Scientist: The surface this minibinder covers is mostly loops, with an exposed tryptophan, several valines and scattered charges. The target is a DUF4326 domain-containing protein from leotiomyceta.

Target sequence: MSVVNWKTSPFEVYIGRHVPDGPSNVAPEACIYGNPFVLNDVDDPVERAQVIGAYEKWLLSPEQRGLVERAKRELPGKVLGCWCKPKNCHGDVLLRVAMESDETTEKKRVEMGVV

Starting binder: GLFSERELRENSRIAYRTLAEYEPMNRAEMEAAFEFYLERVRKAGFSVSEDQYRQLYRLFLNIWRRLMS

In silico complex, binder last:
């Protein structure tokens, strides 16, 4: 299971935002994993880490429990396509959450104060 | 004036295609890709005033920021 840049490598699941004329004309309803938090400075690795941390808190919040259940069911063993690689991105969080146990995820929720 | 919402939708499609082709990974590469984007907007039949130039720059920059987030 890996995260790749969709333009340079084959991928099985698109994890970016819905965009017009995006990869393989992916339908809006299939663009469920996109990062809702936008970088101000693409070149700032500190801000990038903060935005990725915000994505994790958002993903683990109660409102996204269904999304996490889907990710754990559907993403293991898959190649995930994003725009950001080789830079770090929300796909790294999504990969970790999809592969970890429900127990580990719930412990993270408690520690982060989202439950 | 500025581009209409319909015109901005078309200009956005050109921006996505340009960004997908050039894959800028930093600000300097984005600035270089913007010059090719502008050429493509003009080839698509849009005249570009000074205010519209700034509008397209903000549009292109914002799309790039969203893609790279």
């Amino acid at each position: 299971m890996s995260v790749v840049n969709w333009k340079t490598s084959p991928f099985e699941v698109y994890i970016g935002r819905h965009v017009p004329d995006g990869p393989s004309n992916v339908a809006p309803e299939a663009c469920i994993y996109g990062n809702p938090f936008v970088l101000n400075d693409v070149d700032d690795p500190v801000e990038r880490a903060q935005v990725i941390g915000a994505y994790e808190k958002w993903l683990l919040s109660p409102e996204q429990r269904g999304l996490v259940e889907r990710a754990k069911r559907e993403l293991p063993g898959k190649v995930l396509g994003c725009w950001c690689k080789p830079k770090n991105c929300h796909g790294d969080v999504l990969l970790r959450v999809a592969m970890e146990s429900d127990e580990t995820t719930e412990k993270k929720r408690v520690e982060m104060g989202v439950v | 004036g500025l581009f209409s919402e319909r015109e901005l939708r078309e200009n956005s499609r050109i921006a996505y295609r340009t960004l997908a082709e050039y894959e800028p990974m930093n600000r300097a590469e984005m600035e270089a890709a913007f010059e090719f984007y502008l050429e493509r907007v003009r080839k698509a039949g849009f005249s570009v005033s000074e205010d519209q130039y700034r509008q397209l720059y903000r549009l292109f920059l914002n799309i790039w920021r969203r893609l790279m987030s």

Colleague: Everything we say about structures and binding comes from computed predictions, not measurements.

Scientist: The first step is Glu23Thr + Met25Tyr + Arg65Ala + Leu67Val. What do those binder residues touch, and what happens?

Colleague: Glu23 meets target Lys7, Met25 target Pro86 and Lys87, Arg65 target Asn40, and Leu67 target Trp83. The set is expected to reduce affinity, so the start remains the working design. Thr23 and Tyr25 add hydrogen bonds to target Lys7, Asn5 and Lys85, but Ala65 loses the bond to Asn40, which may outweigh them.

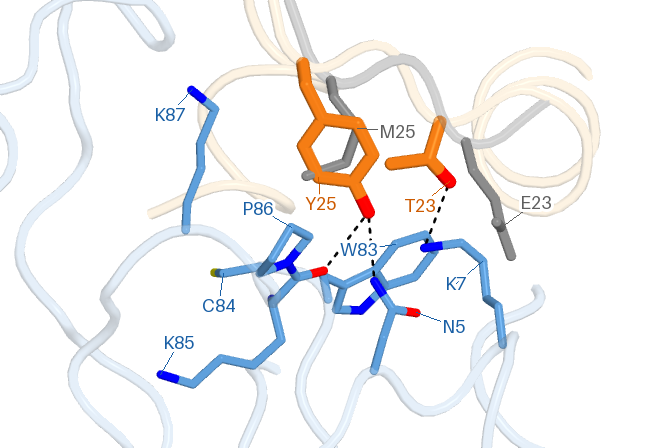
Met25Tyr + Glu23Thr near target Asn5, Lys7 and Lys87, with old side chains gray, new ones orange and target residues blue. Throughout, dashed lines are the polar contacts of just the one model drawn; the text counts only contacts that most of the models share.

Scientist: What about Tyr16His + Arg27Val + Ser69Glu?

Colleague: Tyr16 rests on target Val19 and Pro20, Arg27 has a backbone hydrogen bond with target Asp43, and the terminal Ser69 bonds to target Leu39. This is predicted to be severely damaging, with no reliable binding arrangement. Glutamate may fit poorly beside the nonpolar target Val38 and Leu39.

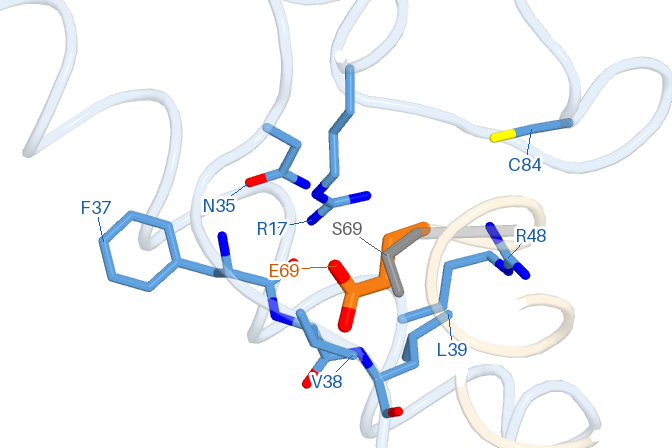
Ser69Glu, overlaid on the earlier pose, near target Val38 and Leu39.

Scientist: And Ser12Thr + Ala20Val + Glu50Pro + Arg66Gln?

Colleague: Ala20, in the first helix, touches target Lys7 and Trp83, and Arg66, in the third, touches target Arg17 and Val38. The other two lack lasting contacts. The combination is expected to enhance affinity and becomes the working design.

Val20 lies against target Trp6 and Trp83, while Gln66 keeps arginine's contacts without placing a positive charge beside target Arg17. Better nonpolar packing and less repulsion are plausible reasons, though neither is isolated. Binder Glu21 and Glu23 also gain hydrogen bonds to target Lys7 and Asn5, respectively, while the binder's own Arg17 loses its salt bridge to target Asp21.

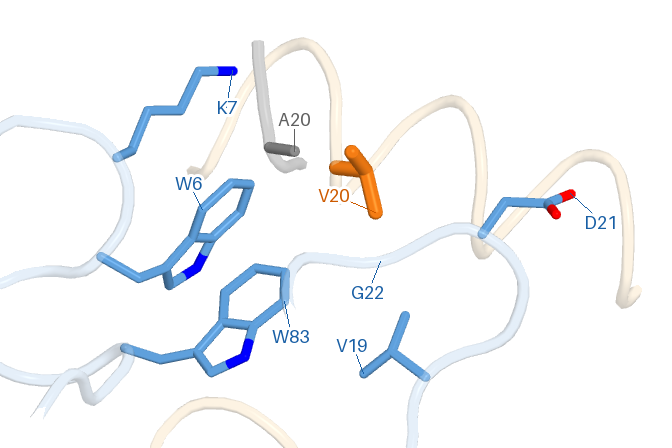
Ala20Val near target Trp6, Lys7 and Trp83.

Scientist: How does Val20Ala + Asn26Glu + Lys43Ala + Leu67Pro fare?

Colleague: Val20 and Leu67 share target Trp83, Asn26 grazes target Asp43, and Lys43 has no regular partner. The step is expected to reduce affinity sharply, and no dependable complex emerges. Proline may distort the third helix while alanine shrinks the tryptophan contact.

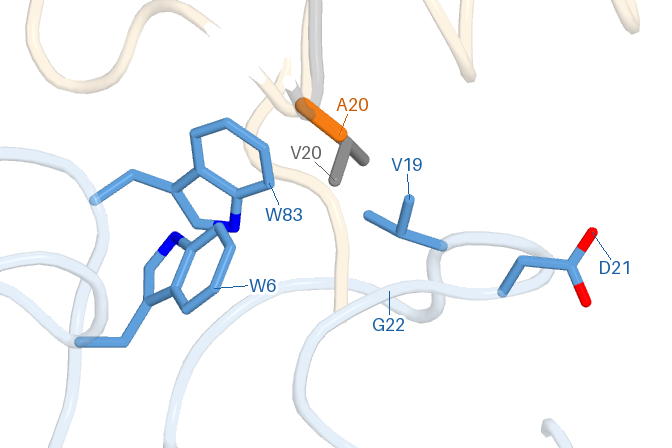
Val20Ala, overlaid on the earlier pose, near target Trp6 and Trp83.

Scientist: What comes of Val48Ile + Asp51Glu + Arg54Glu?

Colleague: Val48 sits in a loop and the others in the third helix, none consistently touching the target. These changes are predicted to be advantageous and join the working design. They still make no steady contact, although Val20 now reaches target Pro23 and Met68 leaves target Lys87. The contacts don't readily explain the gain; an effect on the fold or overall charge is possible.

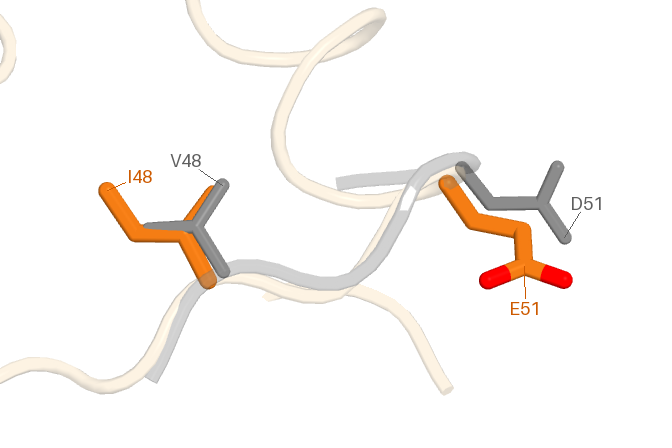
Val48Ile + Asp51Glu, with no target residue close enough to draw.

Scientist: Take Tyr22Glu + Met25Trp + Trp64Leu.

Colleague: Tyr22 brushes target Lys7, Met25 meets target Cys84 and Lys87, and Trp64 covers target Val42. The trio is predicted to be very damaging, leaving the binder's placement uncertain. Tryptophan might crowd the loop at 25, and leucine might cover the valine less well.

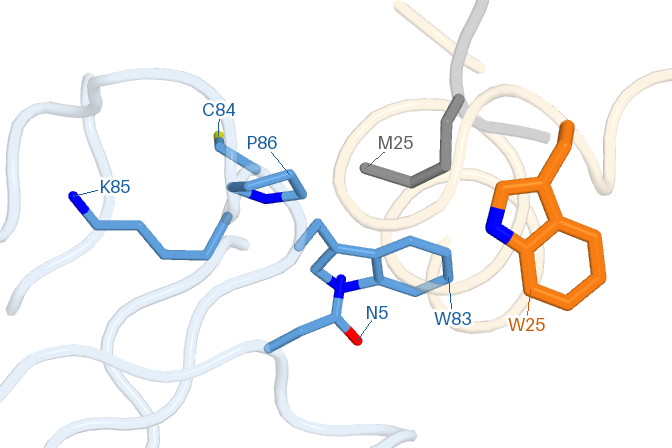
Met25Trp, overlaid on the earlier pose, near target Cys84 and Pro86.

Scientist: And Leu61Glu + Arg65Lys + Gln66Glu?

Colleague: All lie in the third helix: Leu61 has no steady target partner, Arg65 bonds to target Asn40, and Gln66 to target Arg17. Expected affinity is greatly reduced, without a trustworthy pose. Glutamate beside a target arginine sounds attractive, but a charge replacing Leu61 could unsettle the binder's fold.

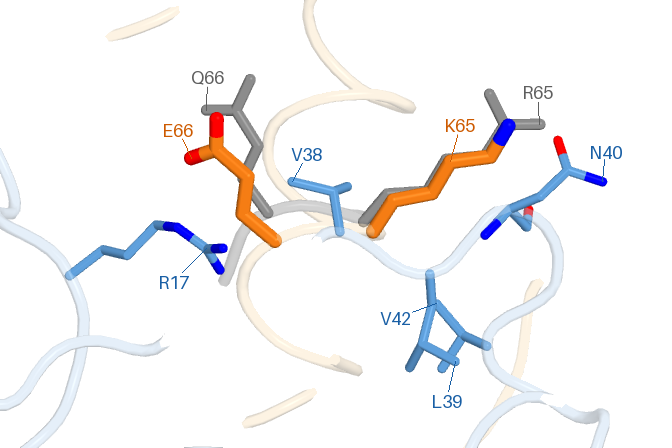
Arg65Lys + Gln66Glu, overlaid on the earlier pose, near target Arg17 and Asn40.

Scientist: What does Tyr16Gln + Trp64Lys + Gln66Ala do?

Colleague: It replaces side chains resting on target Val19 and Pro20, Val42, and Arg17 and Val38, respectively. That is predicted to be highly damaging, and the binder finds no convincing position. Removing packing surface at several sites together is a likely cause.

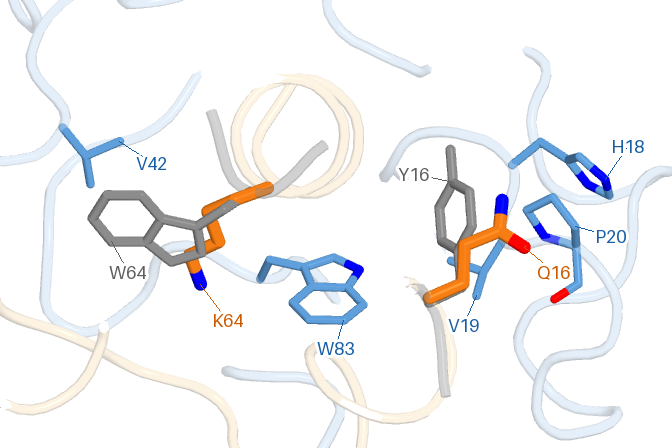
Tyr16Gln + Trp64Lys, overlaid on the earlier pose, near target Val19, Pro20 and Val42.

Scientist: How about Arg65Gln + Leu67Lys + Ser69Lys?

Colleague: This end of the binder holds target Asn40, Trp83, Val38 and Leu39. The changes are expected to reduce affinity steeply. New contacts cannot be assigned, but the lysines would presumably bring charge against largely nonpolar partners.

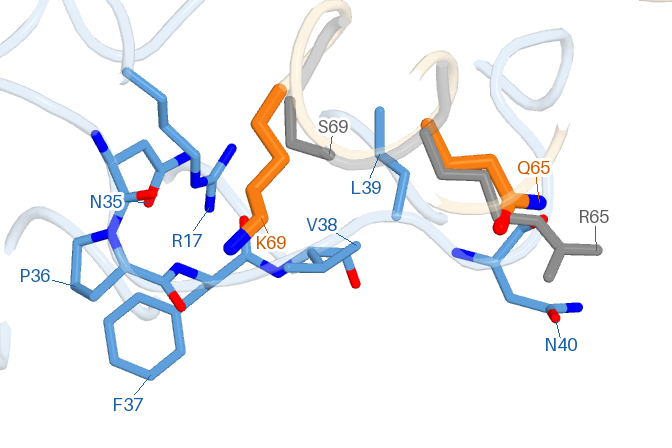
Ser69Lys + Arg65Gln, overlaid on the earlier pose, near target Val38, Leu39 and Asn40.

Scientist: Consider Tyr16Phe + Arg27Tyr + Gln66Ala.

Colleague: Tyr16 covers target Val19 and Pro20, Arg27 in the second helix meets target Asp43, and Gln66 lies along target Arg17. This is predicted to be strongly damaging, with no credible docking. Losing a positive charge near the aspartate could matter, as could shortening residue 66.

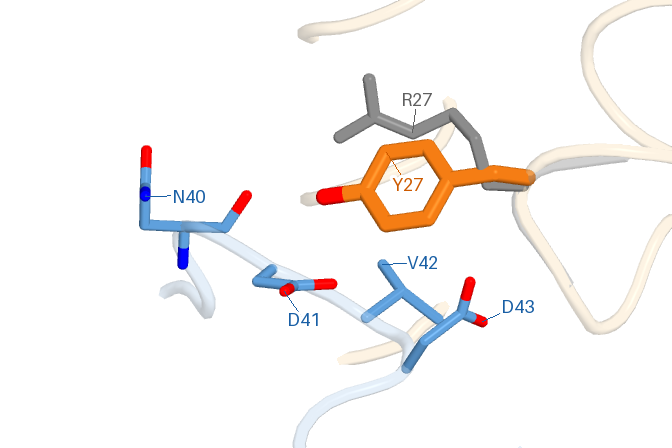
Arg27Tyr, overlaid on the earlier pose, near target Val42 and Asp43.

Scientist: What follows from Val20Arg + Tyr22Glu + Glu23Tyr + Gln66Leu?

Colleague: Val20 nestles against target Trp6, Pro23 and Trp83, Tyr22 skims target Lys7, Glu23 bonds to target Asn5, and Gln66 to target Arg17. Affinity is expected to be much reduced, and the complex is unresolved. A long, charged arginine probably fits badly in valine's place, though the other changes may contribute.

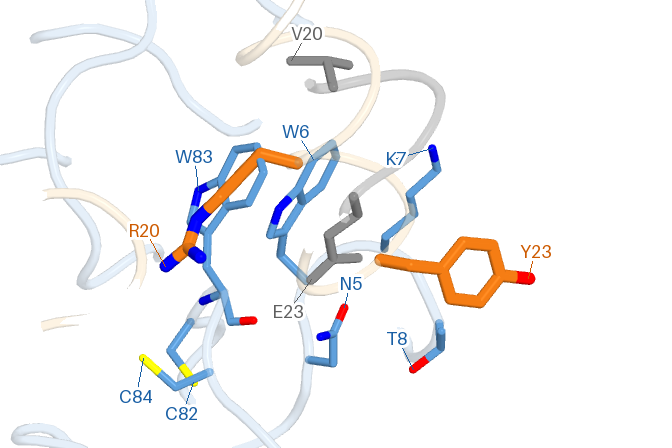
Glu23Tyr + Val20Arg, overlaid on the earlier pose, near target Trp6, Lys7 and Trp83.

Scientist: And Leu19Val + Glu21Asp + Arg27Glu?

Colleague: Leu19 only just reaches target Trp83, while Glu21 and Arg27 make backbone hydrogen bonds with target Lys7 and Asp43. The step is predicted to be severely damaging and yields no clear binding mode. Valine and aspartate favor helices less than the residues they replace, and Glu27 might repel target Asp43.

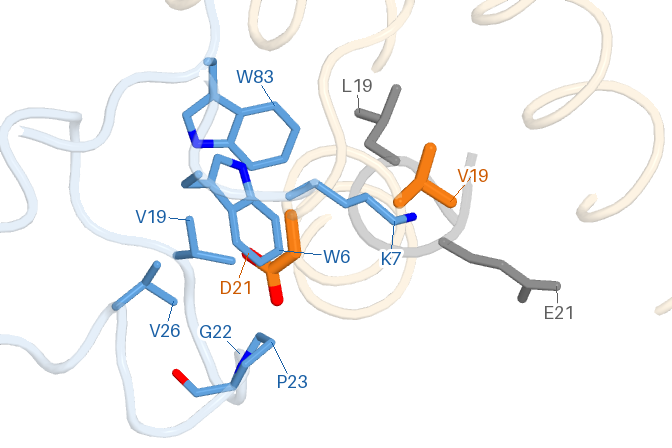
Glu21Asp + Leu19Val, overlaid on the earlier pose, near target Lys7 and Trp83.

Scientist: Where does Tyr16Asn + Glu23Ala + Arg65Lys lead?

Colleague: Tyr16 touches target Val19 and Pro20, Glu23 target Asn5, Lys7 and Trp83, and Arg65 target Asn40. The set is predicted to be tolerated, about level with the working design, which stays. Asn16 retains target Val19, Ala23 keeps its packing but loses the bond to target Asn5, and Lys65 bonds to both backbone and side chain of target Asn40. Gains may offset losses, and lysine at 65 alone seems unlikely to explain the earlier setback.

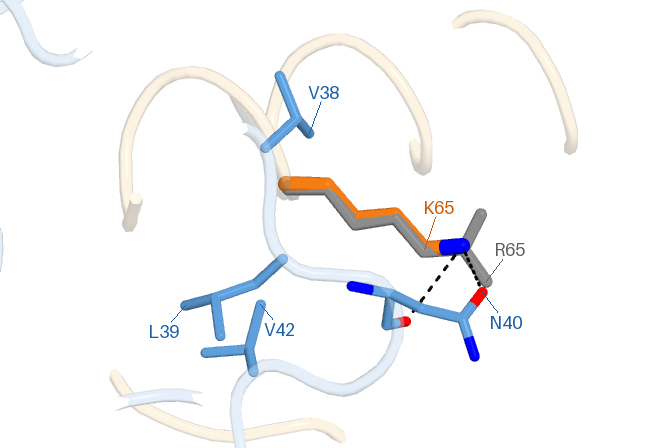
Arg65Lys near target Leu39, Asn40 and Val42.

Scientist: What about Tyr22Arg + Glu23Asp + Arg65Lys + Ser69Asn?

Colleague: Tyr22 and Glu23 border target Lys7, while Arg65 and Ser69 bond to the target backbone at Asn40 and Leu39. This is expected to reduce affinity greatly, leaving no reliable geometry. Arg22 could repel the target lysine, and asparagine may be too large for serine's place.

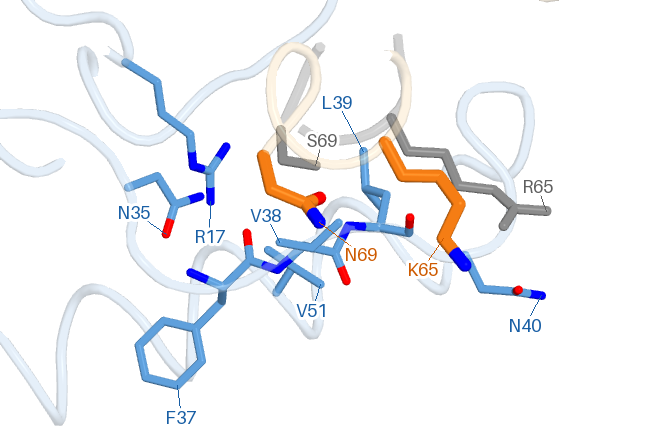
Ser69Asn + Arg65Lys, overlaid on the earlier pose, near target Val38, Leu39 and Asn40.

Scientist: And Glu23Asp + Asn26Pro + Leu67Phe + Ser69Met?

Colleague: Glu23 and Leu67 lean on target Trp83, Asn26 lightly touches target Asp43, and Ser69 sits against target Val38 and Leu39. Together the changes are predicted to be very damaging, with no settled pose. Extra bulk at 67 and 69 may crowd the interface, or proline may reshape the binder's loop.

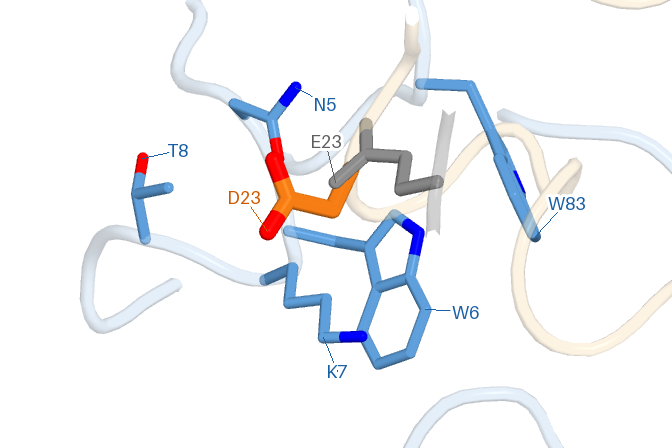
Glu23Asp, overlaid on the earlier pose, near target Asn5, Lys7 and Trp83.

Scientist: How does Val20Ala + Met25Gln + Arg65Lys + Gln66Arg compare?

Colleague: Val20 contacts target Trp6, Pro23 and Trp83, Met25 target Cys84 and Lys87, Arg65 target Asn40, and Gln66 target Arg17 and Val38. Affinity is expected to be far lower than the working design's. Ala20 keeps only target Trp83, Gln25 loses target Cys84, and Arg66 again puts like charge beside target Arg17, while Lys65 holds its partner. That supports the proposed roles of Val20 and Gln66 without separating them.

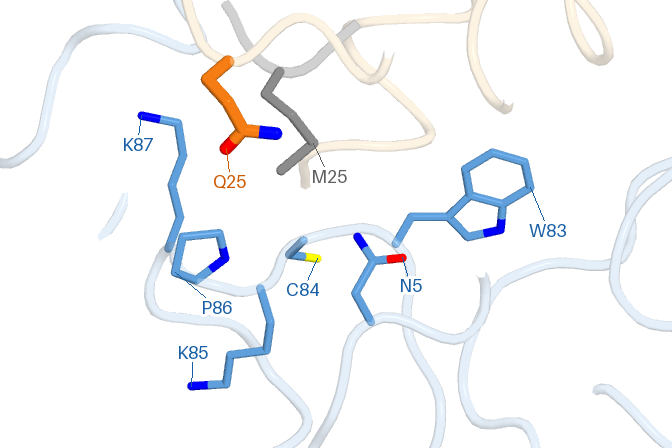
Met25Gln near target Cys84, Pro86 and Lys87.

Scientist: Which design comes out best?

Colleague: The one carrying Ser12Thr + Ala20Val + Val48Ile + Glu50Pro + Asp51Glu + Arg54Glu + Arg66Gln, together expected to enhance affinity greatly over the start: GLFSERELRENTRIAYRTLVEYEPMNRAEMEAAFEFYLERVRKAGFSISPEQYEQLYRLFLNIWRQLMS

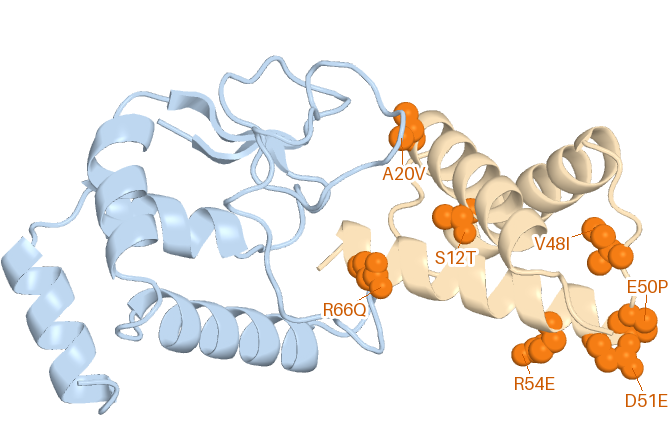
The final complex, with the target pale blue, the binder pale orange and side chains differing from the start as orange spheres.

Scientist: So what does this target want from a binder?

Colleague: The predictions favor a compact nonpolar residue at binder position 20 against target Trp6, Pro23 and Trp83, with Trp64, Leu67 and Met68 covering target Val42 and Trp83, and Met25 on target Cys84. They favor neutral glutamine at 66 beside target Arg17, arginine or lysine at 65 for target Asn40, a small serine at 69 for target Leu39, and keeping Arg27 near target Asp43. Positions 16 and 23 allow some smaller replacements.

They disfavor arginine at 20 or 66, proline or charge at 67, and bulk at 69. Since the changes all come in groups, each preference remains an inference.